Reading a Nanobody Interface, One Swap at a Time

The surface we are covering mixes oily and charged ground. One helix offers a tryptophan, a tyrosine and a leucine, a nearby loop runs through valine, phenylalanine and proline, and lysine, arginine and aspartate are scattered around them. It belongs to a plasmid stabilization system protein from Bacteroidota, and the binder is a nanobody, a single antibody domain that reaches its target mostly through three loops, CDR1, CDR2 and CDR3. Any effect on binding described here is a computed prediction, as are the structures; nothing has been measured.

Target sequence: MYKTVILPLAKEDIKSTAKWYNKQQKGLGKRFTKEVRKKVAHISKNPENIVTRYRDVKTAIVDVFPYMIHFIVDQENKTIIISAVFAMAQSPQNWNAREQD

Starting nanobody sequence: QVQLQESGGGLVQAGGSLRLSCAASGRTDGISLMGWFRQAPGKEREFVATVSVEYGVAVYADFVKGRFTLSRDNAKNMVYLQMNSLKPEDTAVYYCGARRPSYYSGVSEGFHYWGQGTQVTVSS

Backbone model:
Amino acid sequence: MYKTVILPLAKEDIKSTAKWYNKQQKGLGKRFTKEVRKKVAHISKNPENIVTRYRDVKTAIVDVFPYMIHFIVDQENKTIIISAVFAMAQSPQNWNAREQD
Amino acid sequence: QVQLQESGGGLVQAGGSLRLSCAASGRTDGISLMGWFRQAPGKEREFVATVSVEYGVAVYADFVKGRFTLSRDNAKNMVYLQMNSLKPEDTAVYYCGARRPSYYSGVSEGFHYWGQGTQVTVSS
């Protein structure tokens, strides 16, 4: 089971998205955060089976919300690094803005 | 095991409106997201809008800019895309897509079920 590191920008993605969902329906931000946590746990069990999209970054959809978790697998340290949580609406070019870290 | 059928496409002048429908049938239990994608000739399929089946909240691509509204009739397993203020750039085949959650740690992204598509043509 891999360790999980969530980068600061990804933490902010989760926080801002949860705030947006709370404005749509009371309590929905909590459900979004729960589903993100659930998907991160699934990723940490066997991250190598997930297809690489660009520059060694892999993506997975938060199953009940239209958001994608972007992550990198560090096999040597058995760590997944969560780099972004983006709506499916964002273009692939926005993904590249986060990769320099 | 899930079939998706789009309807409502057609030819319309710029500034006009169309309403696309997608009917889901078969084993629809467990579908978590439904939505619309489009593909213009020579371009890759792009995301238009999707709705969470459980929560009913829609997310839209940036180019939509409030012109399209996605809605769902849960009782009928129907998803609708109301498209207003259509532009020639909106010309494409529109596909309905559906996603079932992955129960394995090796999660594949994207949508698993697709309709055959419905043509939308916006003349200038």

Residues are numbered sequentially along each chain, so the nanobody numbers do not follow an antibody scheme. Each candidate carries one or two swaps and is compared with the parent, the best design so far. A candidate predicted to be better becomes the next parent; otherwise the parent stays.

In the starting model, binder L33 in CDR1 sits against target F65 and P66. In CDR2, binder Y55 lies across target L28, R31, V64 and F65, its backbone hydrogen-bonds to target Q25, and binder V57 meets target W20, Y21 and Q24. Binder E54 forms a salt bridge, a pairing of opposite charges, with target R31. In CDR3, binder R99 pairs with target D63 and binder E109 with target R53. Binder F47 and F111 rest on target M88.

The first candidate carries V57A in CDR2 and G106L in CDR3. Together they are predicted to leave the stability of the complex about the same, so the parent stays. V57 touches target W20, Y21 and Q24, while the smaller A57 keeps only Y21. At the other site, L106 finds little more than G106 did, just a loose approach to target N46 and I50. The binder also shifts, and the backbone hydrogen bond from Y55 to target Q25 disappears. Alanine simply has less surface to offer the helix, but the paired swap and the shift keep us from pricing that loss alone.

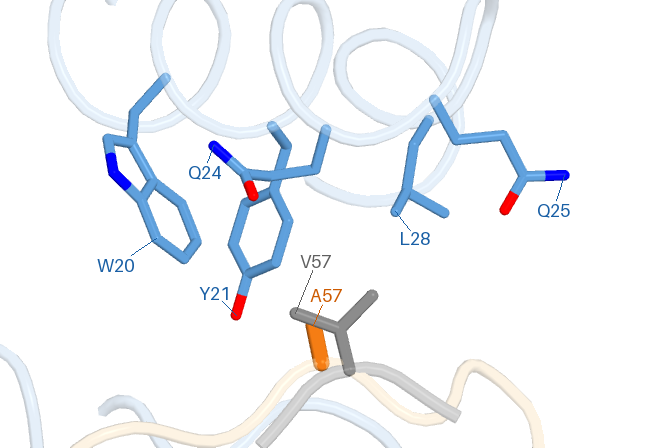
Close-up of V57A, with the old side chain in gray, the new one in orange, and target residues W20, Y21, Q24, Q25 and L28 in blue. The close-ups each come from a single predicted structure, whose polar contacts are dashed; the description keeps to bonds found in a majority of the models.

Next comes E109R in CDR3, which reverses a charge. The predicted stability hardly moves, and the parent is kept. E109 makes a salt bridge with target R53. R109 cannot, since both side chains are positive, and it ends up only loosely near target T59, I61 and M68 as the binder shifts. The likely inference is that this salt bridge contributes little in the parent.

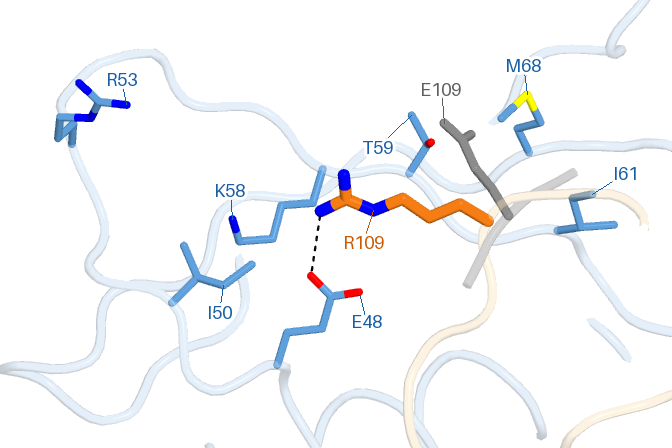
Close-up of E109R, with target residues E48, I50, R53, K58, T59, I61 and M68.

R99M, also in CDR3, trades a charged side chain for an oily one. This candidate is predicted to be about as stable as the parent, which therefore remains in place. R99 rests on target I61 and pairs with target D63, though it also sits near the like charge of target K39. M99 keeps the contact with I61 and gives up the charge pairing, and binder T50 loses its touch on target P66. Perhaps escaping K39 offsets losing D63; the contacts allow that reading without proving it.

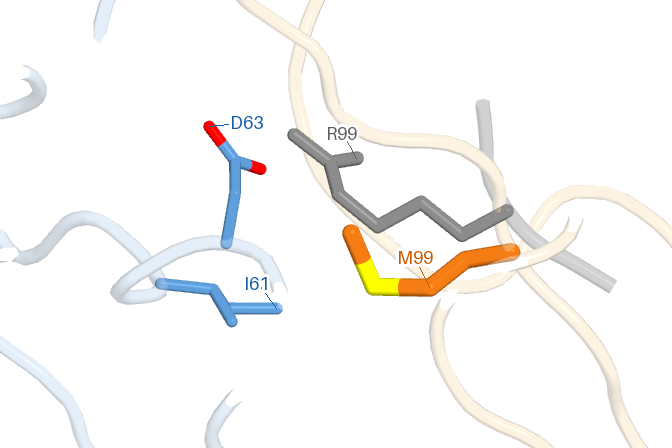
Close-up of R99M, with target residues I61 and D63.

We return to position 109 with E109G, which removes the side chain altogether. Again there is no clear predicted change in stability, and the parent carries on. The salt bridge to target R53 is gone, and G109 merely comes near target I61 and M68. Glycine and arginine are very different replacements, yet both are tolerated, which suggests that the E109 salt bridge is dispensable in this parent.

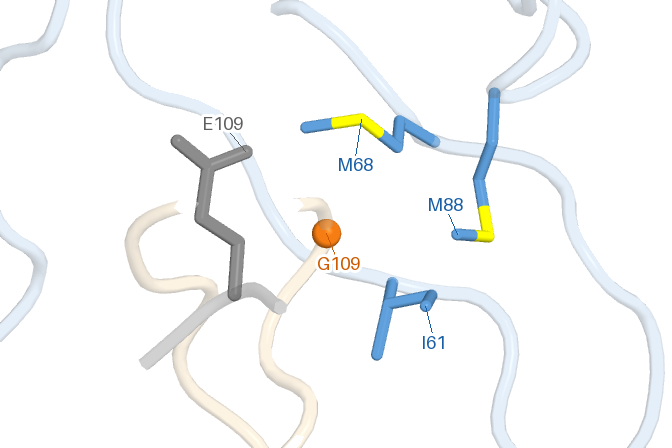
Close-up of E109G, with the old binder laid onto the new pose and target residues I61, M68 and M88.

Now two neighbors in CDR2 change together, E54N and Y55L. The pair is predicted to leave the complex about as stable as before, and the parent is unchanged. E54 pairs with target R31, whereas the uncharged N54 has no lasting contact with the target. L55 still covers target L28, V64 and F65 but loses R31 and the backbone hydrogen bond to Q25. Elsewhere, the backbone of binder Y103 gains a hydrogen bond to target H42. Leucine is oily enough to keep much of the greasy contact, which may help explain why so little changes.

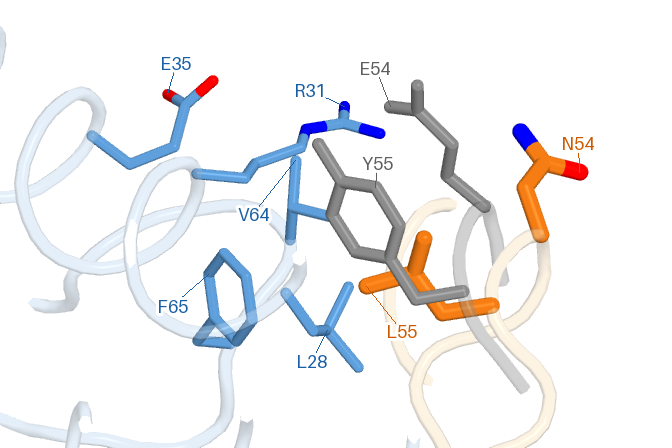
Close-up of Y55L and E54N, with target residues L28, R31, E35, V64 and F65.

The next candidate combines L33F in CDR1 with Y55R in CDR2. It is predicted to destabilize the complex strongly, and the parent stays. L33 sits on target F65 and P66, and Y55 spans target L28, R31, V64 and F65. The model cannot place either new side chain reliably, so there are no new contacts to read. An arginine at 55 would bring positive charge toward target R31, a plausible problem, but the larger ring at 33 could matter just as much.

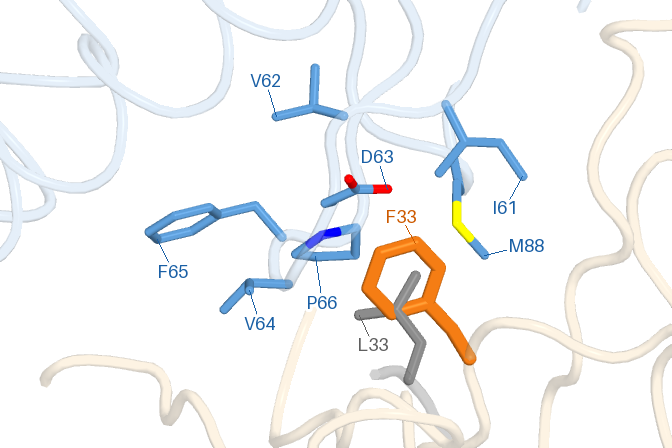
Close-up of L33F, with target residues I61, V62, D63, V64, F65, P66 and M88.

S32T in CDR1 joins R99M in CDR3 for the following candidate. Predicted stability stays level with the parent, which is retained. T32 keeps the contact that S32 has with target V64, and its side chain adds a hydrogen bond to the backbone of target D63. M99 again loses the salt bridge to D63 but touches both I61 and D63. The new hydrogen bond may make up for some of the lost charge pairing, though R99M is also tolerated without S32T.

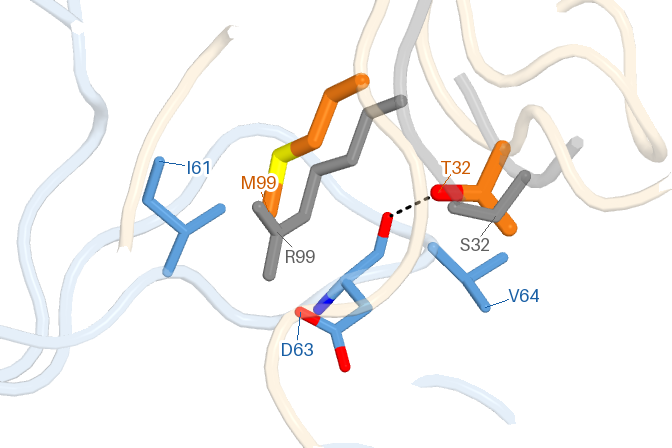
Close-up of R99M and S32T, with target residues I61, D63 and V64.

Here L33F is paired with S102T in CDR3. The two are predicted to destabilize the complex, and we keep the parent. L33 has its contacts with target F65 and P66, while S102 only comes near target K39 and D63. Neither replacement settles into a position the model trusts. Phenylalanine is bulkier than leucine and may not fit, but S102T is present too, so the blame cannot be assigned.

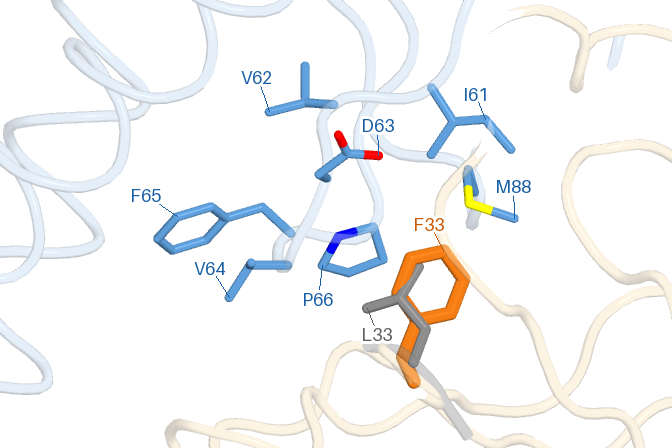
Close-up of L33F, with target residues I61, V62, D63, V64, F65, P66 and M88.

S52E in CDR2 and P101I in CDR3 come together. This candidate is predicted to destabilize the complex, leaving the parent in place. The S52 side chain hydrogen-bonds to the backbone of target V64, and P101 rests against target D63. Both new side chains lack a dependable modelled position. Glutamate is larger than serine and negatively charged, a doubtful guest this close to target D63, but the effect of P101I is not separated from it.

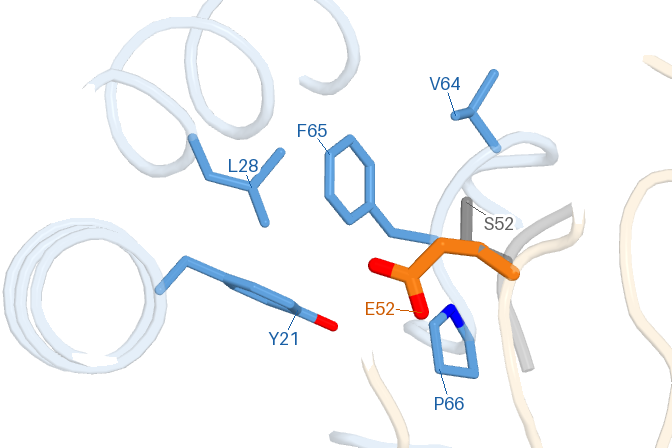
Close-up of S52E, with target residues Y21, L28, V64, F65 and P66.

With L33T, position 33 is changed on its own. The swap is predicted to destabilize the complex, and the parent holds. L33 meets target F65 and P66, both nonpolar, and the model gives no trustworthy placement for T33. Threonine is smaller than leucine and carries a polar hydroxyl, so a likely reading is that it fills this oily contact less well.

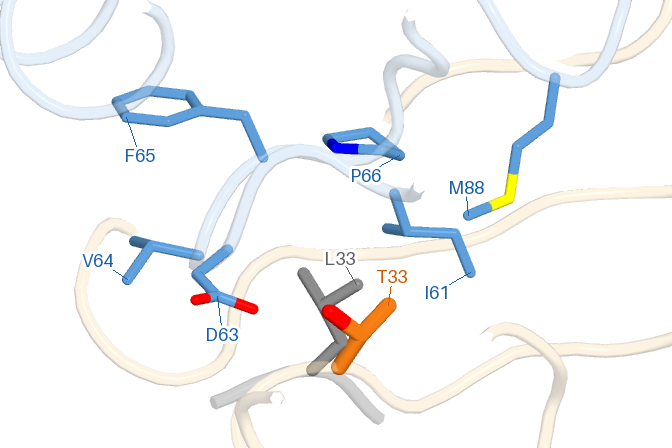
Close-up of L33T, with target residues I61, D63, V64, F65, P66 and M88.

Y55F in CDR2 removes a single hydroxyl group. It is predicted to stabilize the complex, and the candidate becomes the new parent. F55 keeps everything listed for Y55: target L28, R31, V64 and F65, plus the backbone hydrogen bond to Q25. The binder shifts, and V59 now also touches target W20. The ring's surroundings are largely oily, so losing a polar group that makes no recorded hydrogen bond may be favorable.

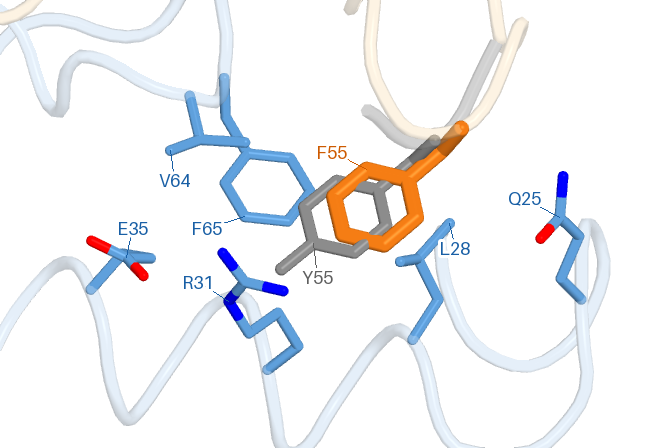
Close-up of Y55F, with target residues Q25, L28, R31, E35, V64 and F65.

On this F55 parent we try L33Y alone. The swap is predicted to destabilize the complex by a large margin, and the parent remains. L33 lies on target F65 and P66, and Y33 has no position the model is sure of. Tyrosine is both bigger than leucine and more polar, so either its size or its hydroxyl could be at fault.

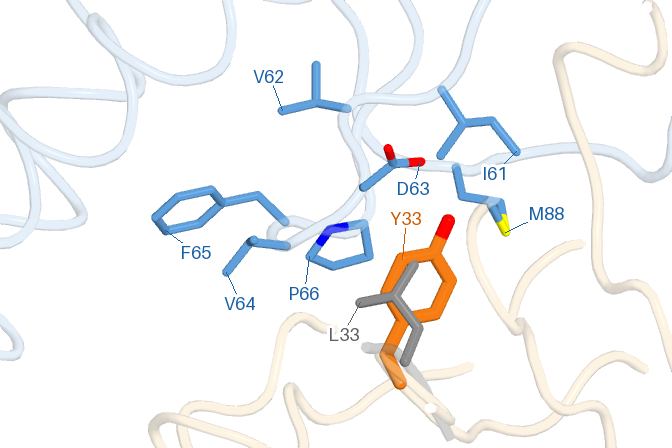
Close-up of L33Y, with target residues I61, V62, D63, V64, F65, P66 and M88.

T50S in CDR2 and S108E in CDR3 make up the next pair. Together they are predicted to stabilize the complex, and both are carried forward in a new parent. S50 keeps the contact of T50 with target P66. S108 has no lasting target contact, but E108 forms a salt bridge with target K39, hydrogen-bonds to H42, touches I50, and shares a backbone hydrogen bond with I61. The binder shifts too: V57 reaches target L28 while F55 lets go of V64. A negative side chain suits the positive K39, which makes S108E the likelier source of the gain, although T50S is never tested apart from it.

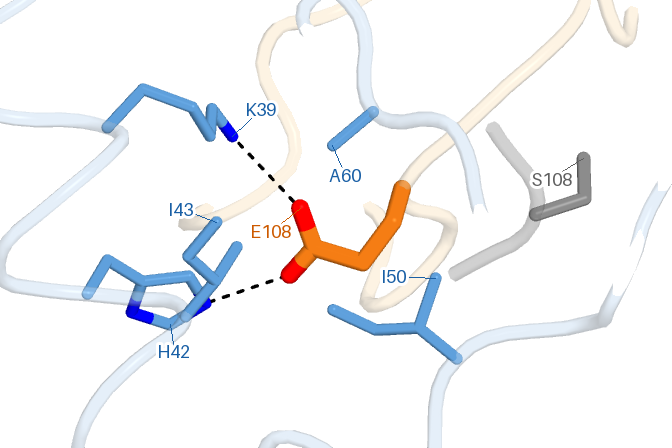
Close-up of S108E, with the old binder laid onto the new pose and target residues K39, H42, I43, I50 and A60.

L33Y returns, now with P101T in CDR3. The combination is predicted to destabilize the complex strongly, so the parent is kept. In this parent L33 touches target V64 as well as F65 and P66, and P101 still rests on D63. Neither Y33 nor T101 is placed with any certainty. The large predicted loss matches that of L33Y alone, so tyrosine at 33 may account for much of it, while the share of P101T stays open.

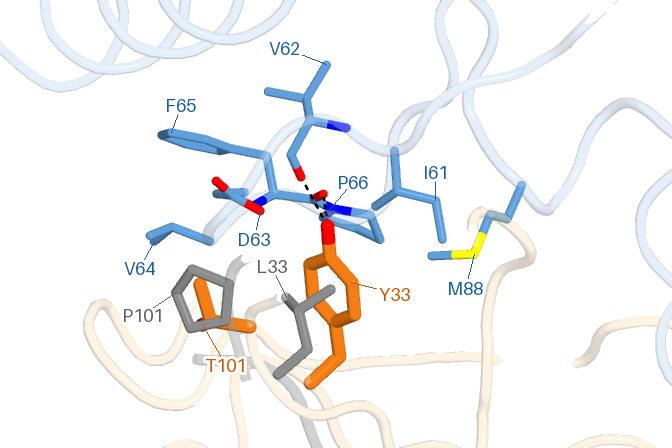
Close-up of L33Y and P101T, with target residues I61, V62, D63, V64, F65, P66 and M88.

L33I in CDR1 accompanies V59P in CDR2. The pair is predicted to be heavily destabilizing, and the parent stands. L33 covers target V64, F65 and P66, but I33 keeps only F65. P59 holds on to target W20 and P66 and adds Y67. The binder shifts, costing S50 its contact with P66 and F55 its backbone hydrogen bond to Q25, even as S102 and Y103 gain contacts around target K39, H42 and I50. Isoleucine is as oily as leucine but branched differently, so shape may matter at 33; the rigid proline at 59 is an equally fair suspect.

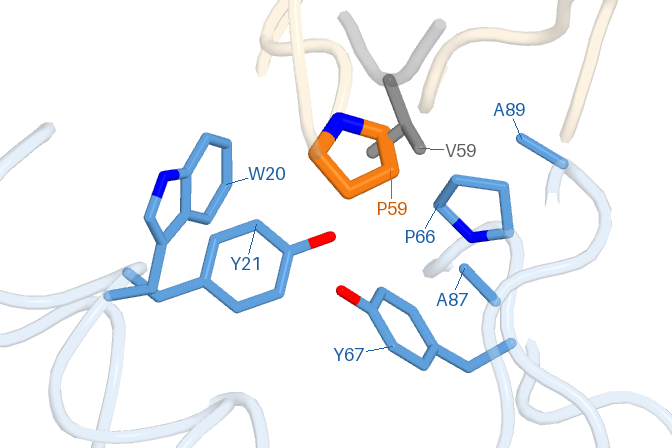
Close-up of V59P, with target residues W20, Y21, P66, Y67, A87 and A89.

S52A in CDR2 is joined by R99K in CDR3. They are predicted to destabilize the complex, and the parent does not change. S52 hydrogen-bonds through its side chain to the backbone of target V64; A52 has no hydroxyl and only comes near that residue. K99 preserves both the contact with target I61 and the salt bridge with D63. Farther off, E108 loses its salt bridge to K39 and its hydrogen bond to H42. The missing serine hydroxyl is a reasonable suspect, but the joint swap and the changes at E108 leave the cause unsettled.

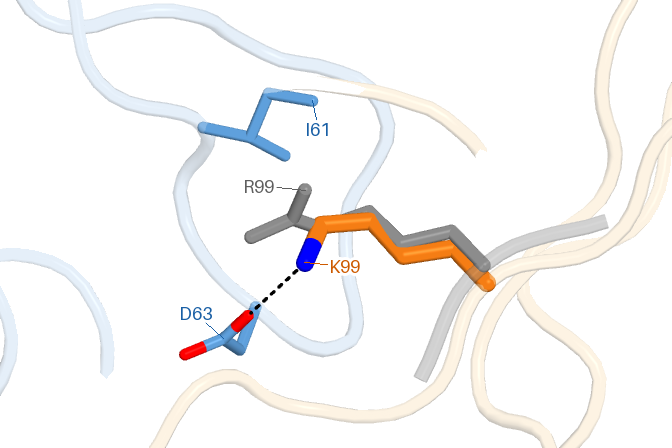
Close-up of R99K, with target residues I61 and D63.

Next, S50Y in CDR2 arrives with R100F in CDR3. Their combined effect is predicted to destabilize the complex, and we stay with the parent. Y50 keeps target P66 and adds M88, while F100, like R100, is only loosely near D63. Around them, L33 loses target V64 and V57 loses L28, although F55 regains V64. The bulky tyrosine may disturb its neighbors, and it shows that an added contact at one residue need not help the whole.

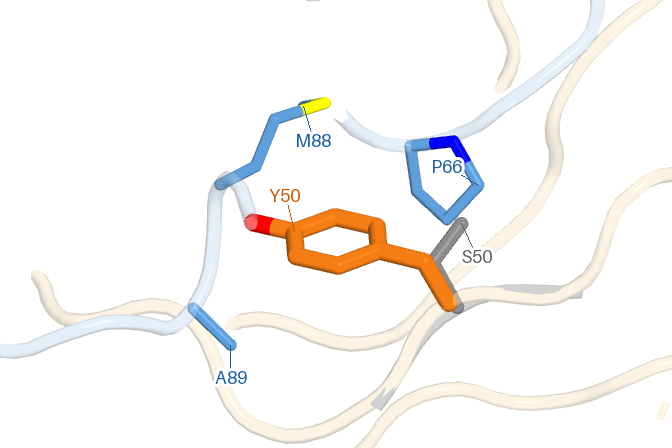
Close-up of S50Y, with target residues P66, M88 and A89.

A58V in CDR2 and Y103E in CDR3 are swapped together. This candidate is predicted to stabilize the complex, and it becomes the parent with both changes aboard. A58 and V58 alike only come near target W20, and neither Y103 nor E103 holds a lasting target contact. The one listed change elsewhere is a loss, the hydrogen bond from E109 to target T59. The contacts do not explain the gain, and the two swaps are not separated.

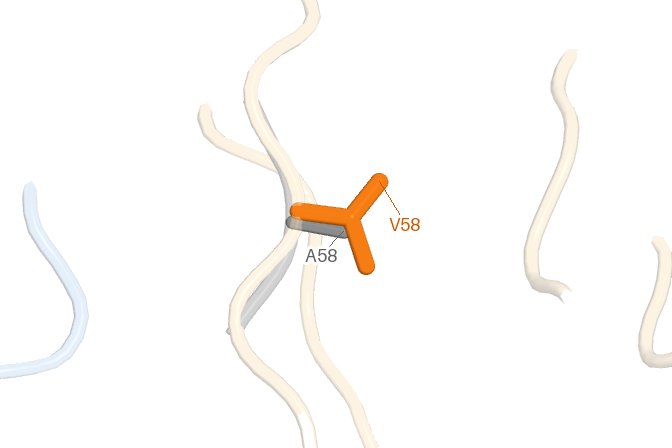
Close-up of A58V, with no target residue close enough to be drawn.

On this latest parent, L33F is tried alone. It is predicted to destabilize the complex severely, and the parent is retained. This time the ring is placed with confidence: F33 touches target I61, F65 and P66 but gives up V64. Around it, S32 loses V64, F37 loses M88 and S50 loses P66. Phenylalanine is as oily as leucine, so its greater bulk is the likelier trouble.

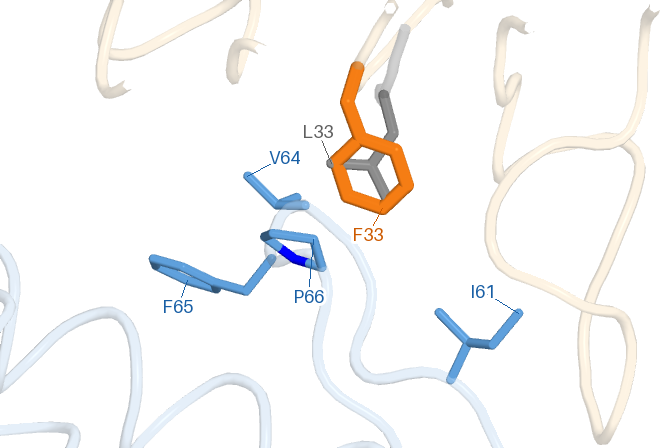
Close-up of L33F, with target residues I61, V64, F65 and P66.

That closes the series. The overall best is the parent that stands at this point, carrying T50S, Y55F, A58V, Y103E and S108E. It is predicted to be far more stable in complex than the starting design, with moderate confidence in its modelled interface.

Final nanobody sequence: QVQLQESGGGLVQAGGSLRLSCAASGRTDGISLMGWFRQAPGKEREFVASVSVEFGVVVYADFVKGRFTLSRDNAKNMVYLQMNSLKPEDTAVYYCGARRPSEYSGVEEGFHYWGQGTQVTVSS

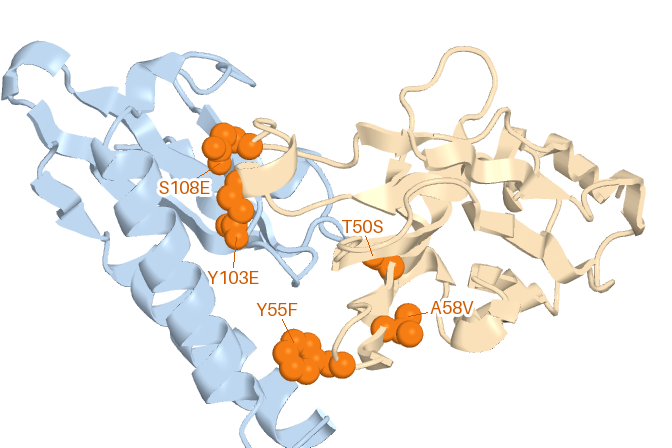
The whole final complex, with the target in pale blue, the binder in pale orange, and the side chains that differ from the start shown as orange spheres.

So what does this target want from a binder? Above all, the predictions favor leucine at binder position 33, against target V64, F65 and P66. Threonine, tyrosine and phenylalanine are each predicted to be worse when tried alone, and isoleucine appears only in a losing pair. Being oily is not enough here; size and shape seem to count.

At position 55, the predictions favor a flat, oily ring over target L28, R31 and F65. Phenylalanine improves on tyrosine by itself. Leucine passes without clear change beside E54N, and arginine is best avoided, though it was seen only alongside L33F. Position 108 appears to want a negative side chain facing target K39 and H42, with the reservation that S108E came with T50S. At position 50, a small residue touching P66 looks suitable, while tyrosine belongs to a losing pair.

Serine at 52, with its side-chain hydrogen bond to the backbone of target V64, is worth keeping: both replacements sit in losing pairs, so the support is suggestive only. The same caution covers proline at 101, beside D63, and valine at 59, near W20 and P66. Valine at 57 covers more of the helix than alanine does, yet alanine costs nothing clear when paired with G106L.

Charge pairs deserve individual judgment. E109 can lose its partner R53 without a clear predicted cost, and R99 can become methionine, at least in the starting design; neither result was rechecked after E108 arrived. The swaps at 58 and 103 are worth keeping as a pair, with no contact-based rule drawn from them. For this surface, then, the predictions favor a closely fitted oily center, an acid near K39 and H42, and restraint about adding bulk where the fit is already close.